# Lecture notes: designing a nanobody against a charged strand surface on a CYTH domain

The target is a CYTH domain-containing protein from the DPANN group of archaea. The surface addressed here is mostly β-strand, and it poses an awkward chemical problem: acidic and basic side chains sit close together, with only a few greasy or aromatic patches between them. A binder must answer each charge with a suitable partner, avoid placing like beside like, and still find enough nonpolar surface to bury.

Target sequence: MKEVEIKALLTEERYRYLKTLLPHKFRKVYEDNITTVKFRPHDVRVRYSDRVREVVLKDVDPTKVSRNELTIRLNTVDDCHKMIALLESVGLQQHPSWTTERADFVCEKDCHEYTLSLQHIPNFAYLLEAEIMTDEPHKHIPNLKKILSNLGCEPLDADQFKARINEYIAKYGR

The binder is a nanobody, a single antibody domain that makes contact mainly through three loops, CDR1, CDR2 and CDR3. Residues are numbered sequentially along each chain shown, not by an antibody scheme.

Starting nanobody sequence: QVQLVESGGGLVQAGGSLRLSCAASGSTSSIRRMGWYRQAPGKQRELVAAIYALGVIIYADSVKGRFTLSRDNAKNTVYLQMNSLKPEDTAVYYCNVKAFGHYWGQGTQVTVSS

Predicted starting complex, target first:
Amino acid sequence: MKEVEIKALLTEERYRYLKTLLPHKFRKVYEDNITTVKFRPHDVRVRYSDRVREVVLKDVDPTKVSRNELTIRLNTVDDCHKMIALLESVGLQQHPSWTTERADFVCEKDCHEYTLSLQHIPNFAYLLEAEIMTDEPHKHIPNLKKILSNLGCEPLDADQFKARINEYIAKYGR
Amino acid sequence: QVQLVESGGGLVQAGGSLRLSCAASGSTSSIRRMGWYRQAPGKQRELVAAIYALGVIIYADSVKGRFTLSRDNAKNTVYLQMNSLKPEDTAVYYCNVKAFGHYWGQGTQVTVSS
Repeated sequence: MKEVEIKALLTEERYRYLKTLLPHKFRKVYEDNITTVKFRPHDVRVRYSDRVREVVLKDVDPTKVSRNELTIRLNTVDDCHKMIALLESVGLQQHPSWTTERADFVCEKDCHEYTLSLQHIPNFAYLLEAEIMTDEPHKHIPNLKKILSNLGCEPLDADQFKARINEYIAKYGR
Repeated sequence: QVQLVESGGGLVQAGGSLRLSCAASGSTSSIRRMGWYRQAPGKQRELVAAIYALGVIIYADSVKGRFTLSRDNAKNTVYLQMNSLKPEDTAVYYCNVKAFGHYWGQGTQVTVSS
């Protein structure tokens, strides 16, 4: 089984509306504010919040449908800062950190469990993602797109997202 | 990393009961969802029940009222109590844990005889 997702880029007004609407329409299942520190040339990330403390190595090509990940749990935020220092000491270079404000909701449609993730990344983007775990990704993409369009959002696959993100940031990424 | 230990499968007559358990260890603070899927021969794997970090529980319509998912937070363990079992519940049952990645158990066979 693989996770398949479709994303939408939001205006701030649409984000604020959905932040009010989604808890009344769907059950909230997760909420967090996660700080991410990303490194180069290898895509290593240190992530931390009240719920999460980890280091992740990600596949180099983010457009792949299936991606390799290696994750190690860290016990404390202090361990996360030590890991950041360690990675720099062995020659990886840090990008500026960012925070993702995130709330997830469950959406049941056609006897399937879909998840919606409403996200705000300050100075970058407002996002809504729809996703499902499935053995048959192609059968669920229409439902993922329909879930987003029914919420007044333009569904974007990975290629469409990549094509739109620079224009979006120039216009809305405040 | 999350490690999963499953137990509780077996053979039971129709109308009987079984209790499955799945214990998670390792990076358990990042777990957003724990649950059970099942796969019958020749069919796709389907959700049976799941519990989310905030305590929301979802059941497949086919098991509602017969199966109960519960969680012991101290042990990072979920239990699936399966009552009033039917032959159509015969499948391999898989524990699934979602964090930033997905983790699957090896599967446990449940066989319900007529």

In the starting model, CDR2 lies along the target's V29 and Y30, with binder residue Y52 reaching the target's V106 and E113. From CDR3, binder K98 forms salt bridges with the target's E3 and E131. In CDR1, binder R33 pairs with the target's E113, while its neighbor R32 rests on Y30 but lies close to R102, another positive charge. Framework residues add contacts at the edge, notably around the target's M1.

All structures and all effects on binding described here were computed from models; none has been tested by experiment. Each trial changed the template, meaning the best design so far, and a mutation was carried forward only if the prediction improved.

Trial 1. The mutation I58T, near the end of CDR2, was made in the starting design. It was a better predicted binder and became the new template. I58 had sat near the target's R27, V106, E108 and E113 without close contact. T58 formed a hydrogen bond with E113 and lay against it, although R33 lost its salt bridge with E113 and Y52 lost its packing there. A likely reason is that a small polar side chain suits an acidic neighbor better than a purely greasy one.

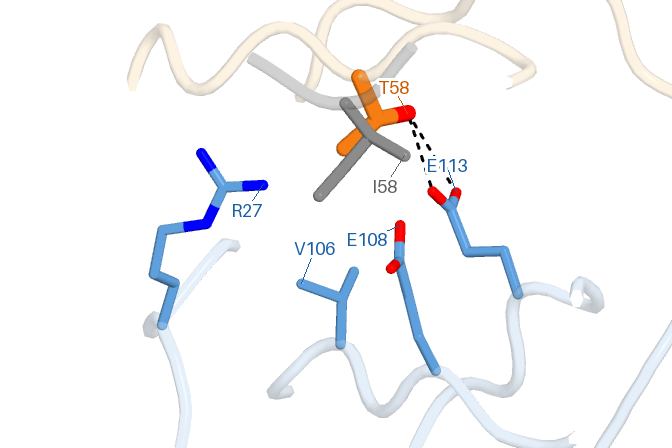
Close-up of I58T with target residues R27, V106, E108 and E113; the old side chain is gray, the new one orange and the target blue. Dashes in these pictures mark polar contacts in a single prediction; the text counts only contacts that most of the models share.

Trial 2. The mutation K98Y, in CDR3, was made in the template. The variant was expected to be a weaker binder, so the template stayed as it was. K98 had formed salt bridges with the target's E3 and E131. Y98 came near E3, R102 and E131 but made no close contact, and binder H102 also lost its packing on E3. Binder S27 gained a contact with R73. The loss of a positive charge facing two acids probably explains the result, since tyrosine is neutral.

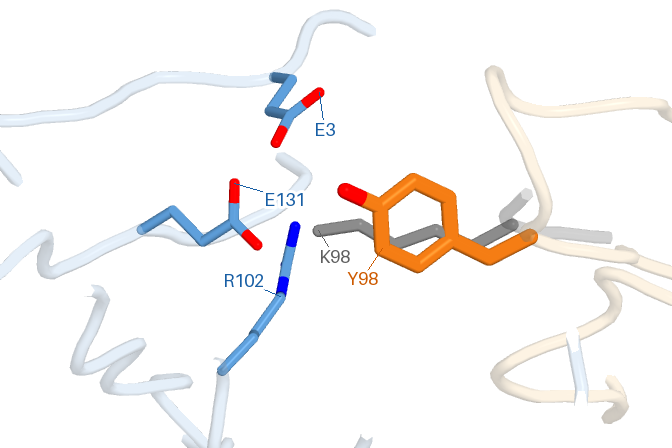
Close-up of K98Y with target residues E3, R102 and E131.

Trial 3. The mutation A53G, in CDR2, was made in the template. It was a poorer predicted binder, and A53 was kept. The alanine's small side chain had rested on the target's Y30. Glycine has no side chain to do this, though its backbone formed hydrogen bonds with the backbone of V29 and with R51. The lost packing on Y30 may have outweighed those gains.

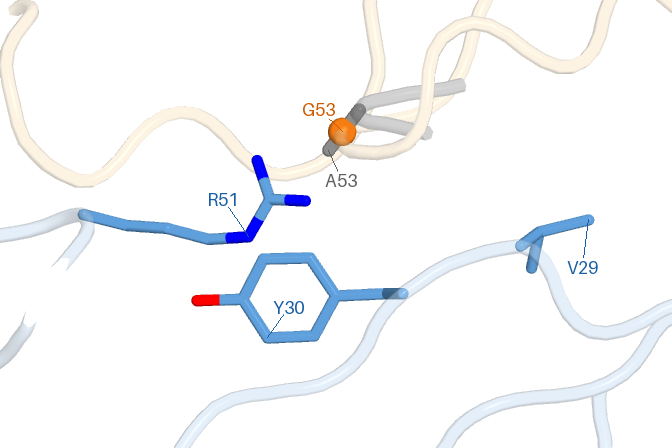
Close-up of A53G with target residues V29, Y30 and R51.

Trial 4. The mutation A53W took the same CDR2 position to the opposite extreme of size. This variant, too, was expected to bind more weakly than the template, which was left unchanged. W53 still covered Y30 and added contact with R51. Elsewhere, R33 regained its salt bridge with E113, Y52 packed against E113, and the backbone of Q1 formed a hydrogen bond with T71. The contacts therefore do not explain the drop; a cost of fitting so large a side chain is possible, but the model does not show it.

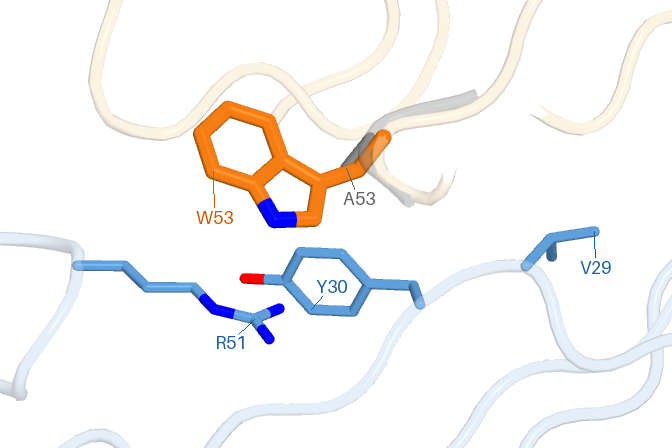
Close-up of A53W with target residues V29, Y30 and R51.

Trial 5. The mutation I57E, in CDR2, was made in the template. As a predicted binder it was poorer, and I57 was retained. Both the isoleucine and the glutamate came near the target's R27 without close contact. An acid near an arginine looks attractive on paper, but no salt bridge formed in the model. The contacts give no clear reason for the decline.

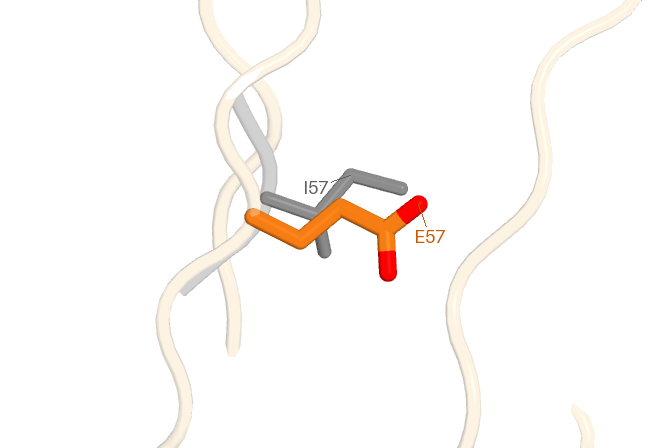
Close-up of I57E; no target residue is close enough to be drawn.

Trial 6. The mutation Y52K, in the middle of CDR2, was made in the template. It was expected to be a far weaker binder, and the template stood. Y52 had lain against the target's V29 and V106 and formed a hydrogen bond with E113. With K52, the model could not place the binder reliably on the target, so no new contacts can be read. Lysine could in principle answer the charge of E113, but it lacks the aromatic ring that covered the two valines, and this is the likelier source of the loss.

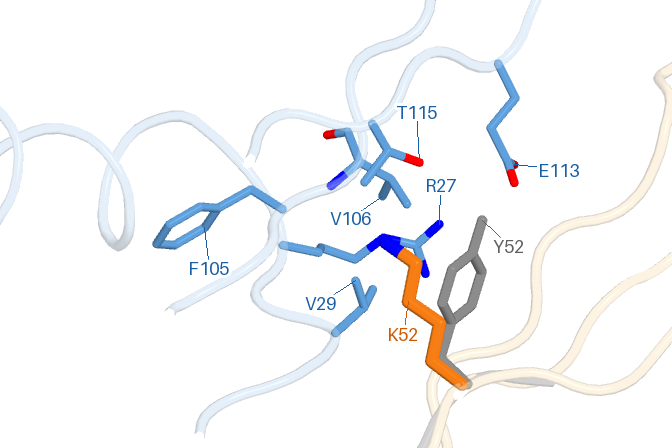
Close-up of Y52K, with the variant laid onto the earlier design's pose, and target residues R27, V29, F105, V106, E113 and T115.

Trial 7. The mutation Y52F kept the ring at this position and removed only its hydroxyl group. The result was a weaker predicted binder, though the drop was smaller than with lysine, and Y52 remained in the template. F52 still packed against V29 and V106, and also against E113, while R33 regained its salt bridge with E113. What disappeared was the tyrosine's hydrogen bond with E113. That loss is a reasonable explanation, because phenylalanine has no polar group to replace it.

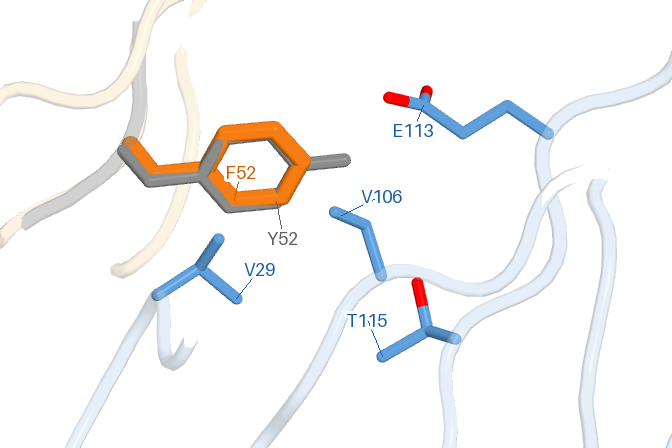
Close-up of Y52F with target residues V29, V106, E113 and T115.

Trial 8. The mutation V56I, in CDR2, was made in the template. It was a poorer predicted binder, and V56 was kept. The valine had rested on the target's V29; the slightly larger isoleucine kept that contact and added one with R27. On contacts alone the change looks harmless or even helpful, so they do not account for the outcome.

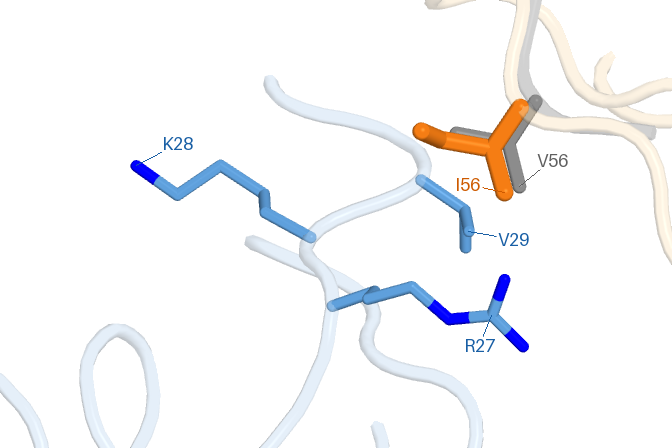
Close-up of V56I with target residues R27, K28 and V29.

Trial 9. The mutation S29Y, in CDR1, was made in the template. The variant was expected to be a stronger binder and was carried forward as the new template, joining I58T. S29 had formed a hydrogen bond with the target's E54 and touched R73. Y29 instead packed against R51, R53 and N75, its side chain formed a hydrogen bond with the backbone of L74, and its own backbone formed one with R51. Nearby, the backbone of I31 also bonded to R51, Y52 packed on E113 and F100 on R73, while A53 lost its contact with Y30. A large aromatic side chain with a polar tip probably covers this arginine-rich surface better than a small serine.

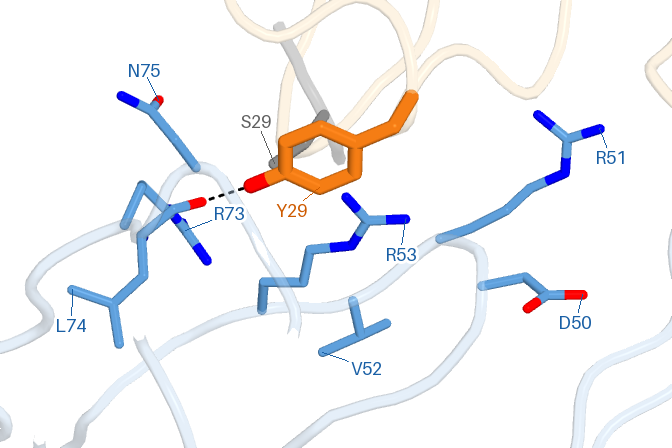
Close-up of S29Y with target residues D50, R51, V52, R53, R73, L74 and N75.

Trial 10. The mutation R32Y, also in CDR1, was made in the template. It was a better predicted binder and was carried forward alongside I58T and S29Y. R32 had packed on the target's Y30 but sat close to R102, a like charge. Y32 kept the contact with Y30, and both packed against D104 and formed a hydrogen bond with it. Y52 gained contact with T115, while the backbones of Y29 and I31 lost their hydrogen bonds to R51. Relief from the like charge probably helped, together with the new polar partner.

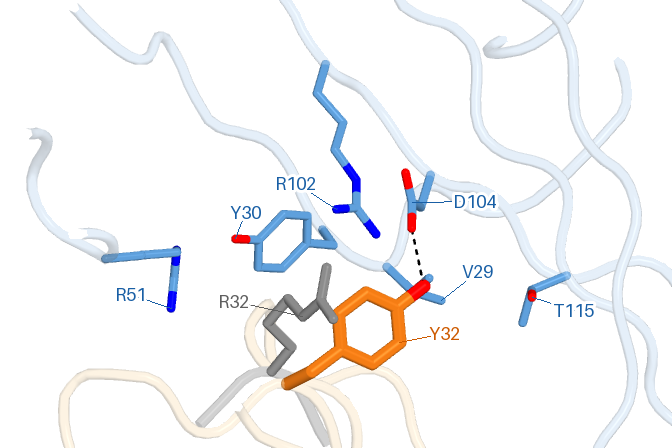
Close-up of R32Y with target residues V29, Y30, R51, R102, D104 and T115.

Trial 11. The mutation T58Q returned to the CDR2 position changed in the first trial. It was expected to bind far more weakly, and T58 stayed in the template. Q58 still packed against E113 and formed a hydrogen bond with it. Around it, however, L47 and Y52 lost their packing on E113, and Y52 also lost contact with T115. The longer side chain may have disturbed its neighbors; the hydrogen bond alone was clearly not enough in the prediction.

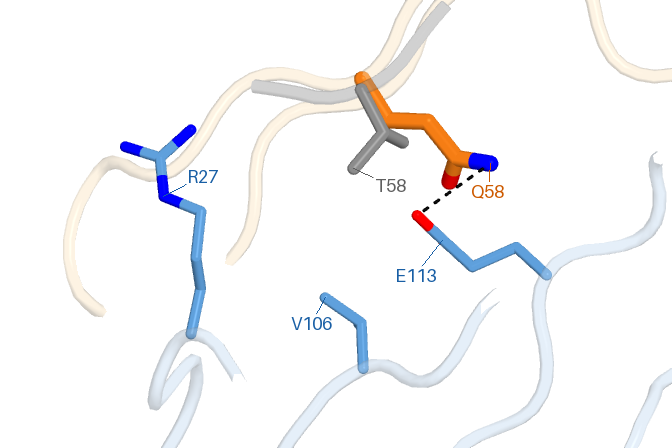
Close-up of T58Q with target residues R27, V106 and E113.

Trial 12. The mutation R33S, in CDR1, was made in the template. The variant was a far poorer predicted binder, so R33 was kept. In the template, R33 merely came near the target's M133, and the model of S33 gave no reliable placement on the target. These contacts do not explain so large a loss. R33 had paired with E113 in the starting design and in some variants, so its positive charge may matter more than the template's contacts suggest, but this remains a guess.

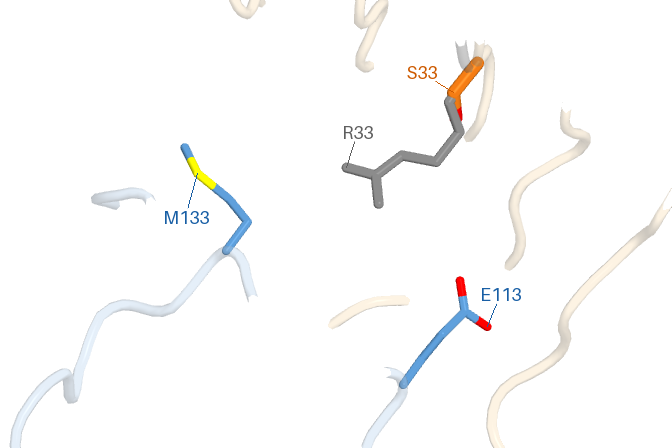
Close-up of R33S, with the variant laid onto the earlier design's pose, and target residues E113 and M133.

Trial 13. The mutation F100H, in CDR3, was made in the template. Its predicted binding was about the same, so the template was not replaced. F100 had packed on the target's R73; H100 did likewise and added a hydrogen bond. Both side chains are flat aromatic rings, which may be why the exchange was nearly neutral, with the extra bond bringing no visible benefit.

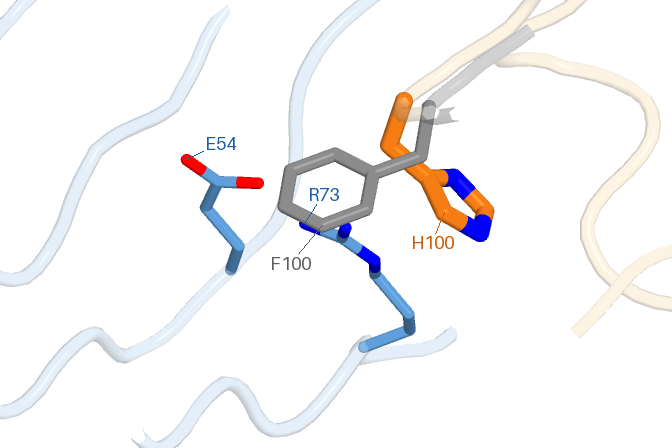
Close-up of F100H with target residues E54 and R73.

Trial 14. The mutation Y52L tested a greasy side chain without a ring in CDR2. It was expected to be a far weaker binder, and the template was unchanged. Y52 now lay against V29, E113 and T115 and kept its hydrogen bond with E113. L52 left the binder without a trustworthy position on the target. Leucine is nonpolar but offers neither the ring nor the hydroxyl, so greasiness alone does not appear to suffice.

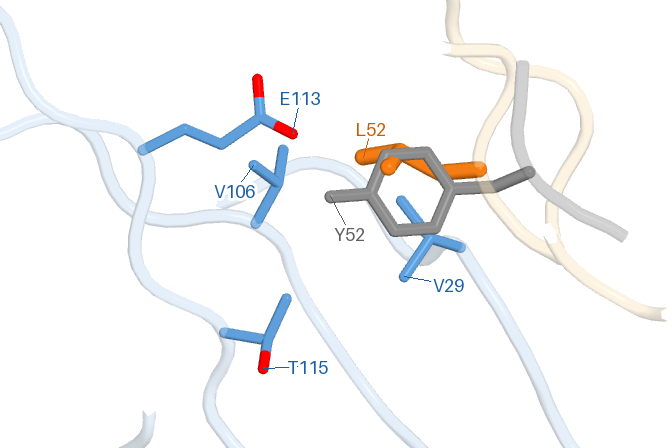
Close-up of Y52L, with the variant laid onto the earlier design's pose, and target residues V29, V106, E113 and T115.

Trial 15. The mutation Y52S tested the reverse, a hydroxyl without a ring. This was again a far poorer predicted binder, and Y52 stayed. The same contacts with V29, E113 and T115 were at stake, and once more the variant could not be placed with confidence. Serine is probably too small to replace the tyrosine's broad packing surface.

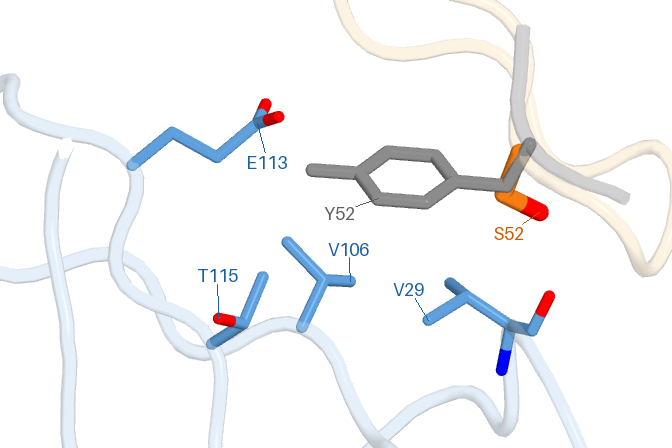
Close-up of Y52S, with the variant laid onto the earlier design's pose, and target residues V29, V106, E113 and T115.

Trial 16. The mutation T58N, in CDR2, was made in the template. It was expected to be a far weaker binder, and T58 was kept. N58 packed on E113 and formed hydrogen bonds with R27, E108 and E113, more than threonine had made. R33 also regained its salt bridge with E113, while Y52 lost contact with T115. The contacts do not explain the size of the loss, and they warn against judging a mutation by its hydrogen bonds alone.

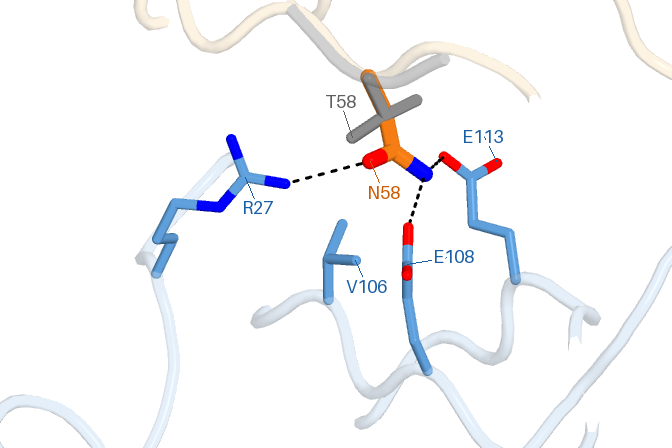
Close-up of T58N with target residues R27, V106, E108 and E113.

The best design overall was therefore the template from trial 10, which carries I58T/S29Y/R32Y and is predicted to bind far better than the starting design.

Final nanobody sequence: QVQLVESGGGLVQAGGSLRLSCAASGSTYSIYRMGWYRQAPGKQRELVAAIYALGVITYADSVKGRFTLSRDNAKNTVYLQMNSLKPEDTAVYYCNVKAFGHYWGQGTQVTVSS

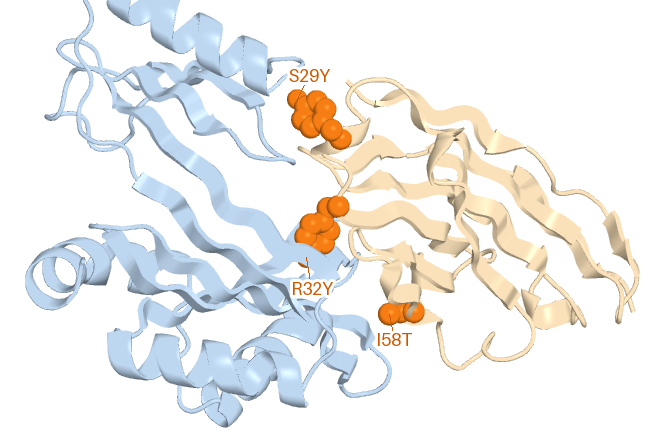
The whole final complex, with the target pale blue, the binder pale orange and the side chains that differ from the start shown as orange spheres.

What does this target want from a binder? The predictions favor a tyrosine at position 52 above all: its ring covers V29 and its neighbors while its hydroxyl answers E113. Phenylalanine kept part of that value, whereas lysine, leucine and serine lost far more. At position 58, they favor threonine beside E113. Isoleucine was poorer and the amides glutamine and asparagine much poorer, despite their hydrogen bonds, so polarity helps only in the right side chain.

In CDR1, the predictions favor tyrosine at 29, over the arginines and L74, and at 32, between Y30 and D104, where an arginine would face R102. They also favor keeping R33, though only serine was tried there and the reason is unclear. In CDR3, a positive charge at 98 suits the acids E3 and E131, while position 100 accepts either phenylalanine or histidine against R73.

Along the rest of CDR2, the predictions favor small alanine at 53, valine at 56 and isoleucine at 57, although the contacts explain these preferences only in part. L54, which lies along K28, V29 and Y30, and the framework contacts with M1 and E136 also belong to the modeled interface, but they were never varied, so their importance is untested even in the computation. The things to avoid are like charges placed together, the loss of the salt bridges at 98, the loss of the ring at 52, and the assumption that a larger side chain or an extra hydrogen bond must improve the predicted binding.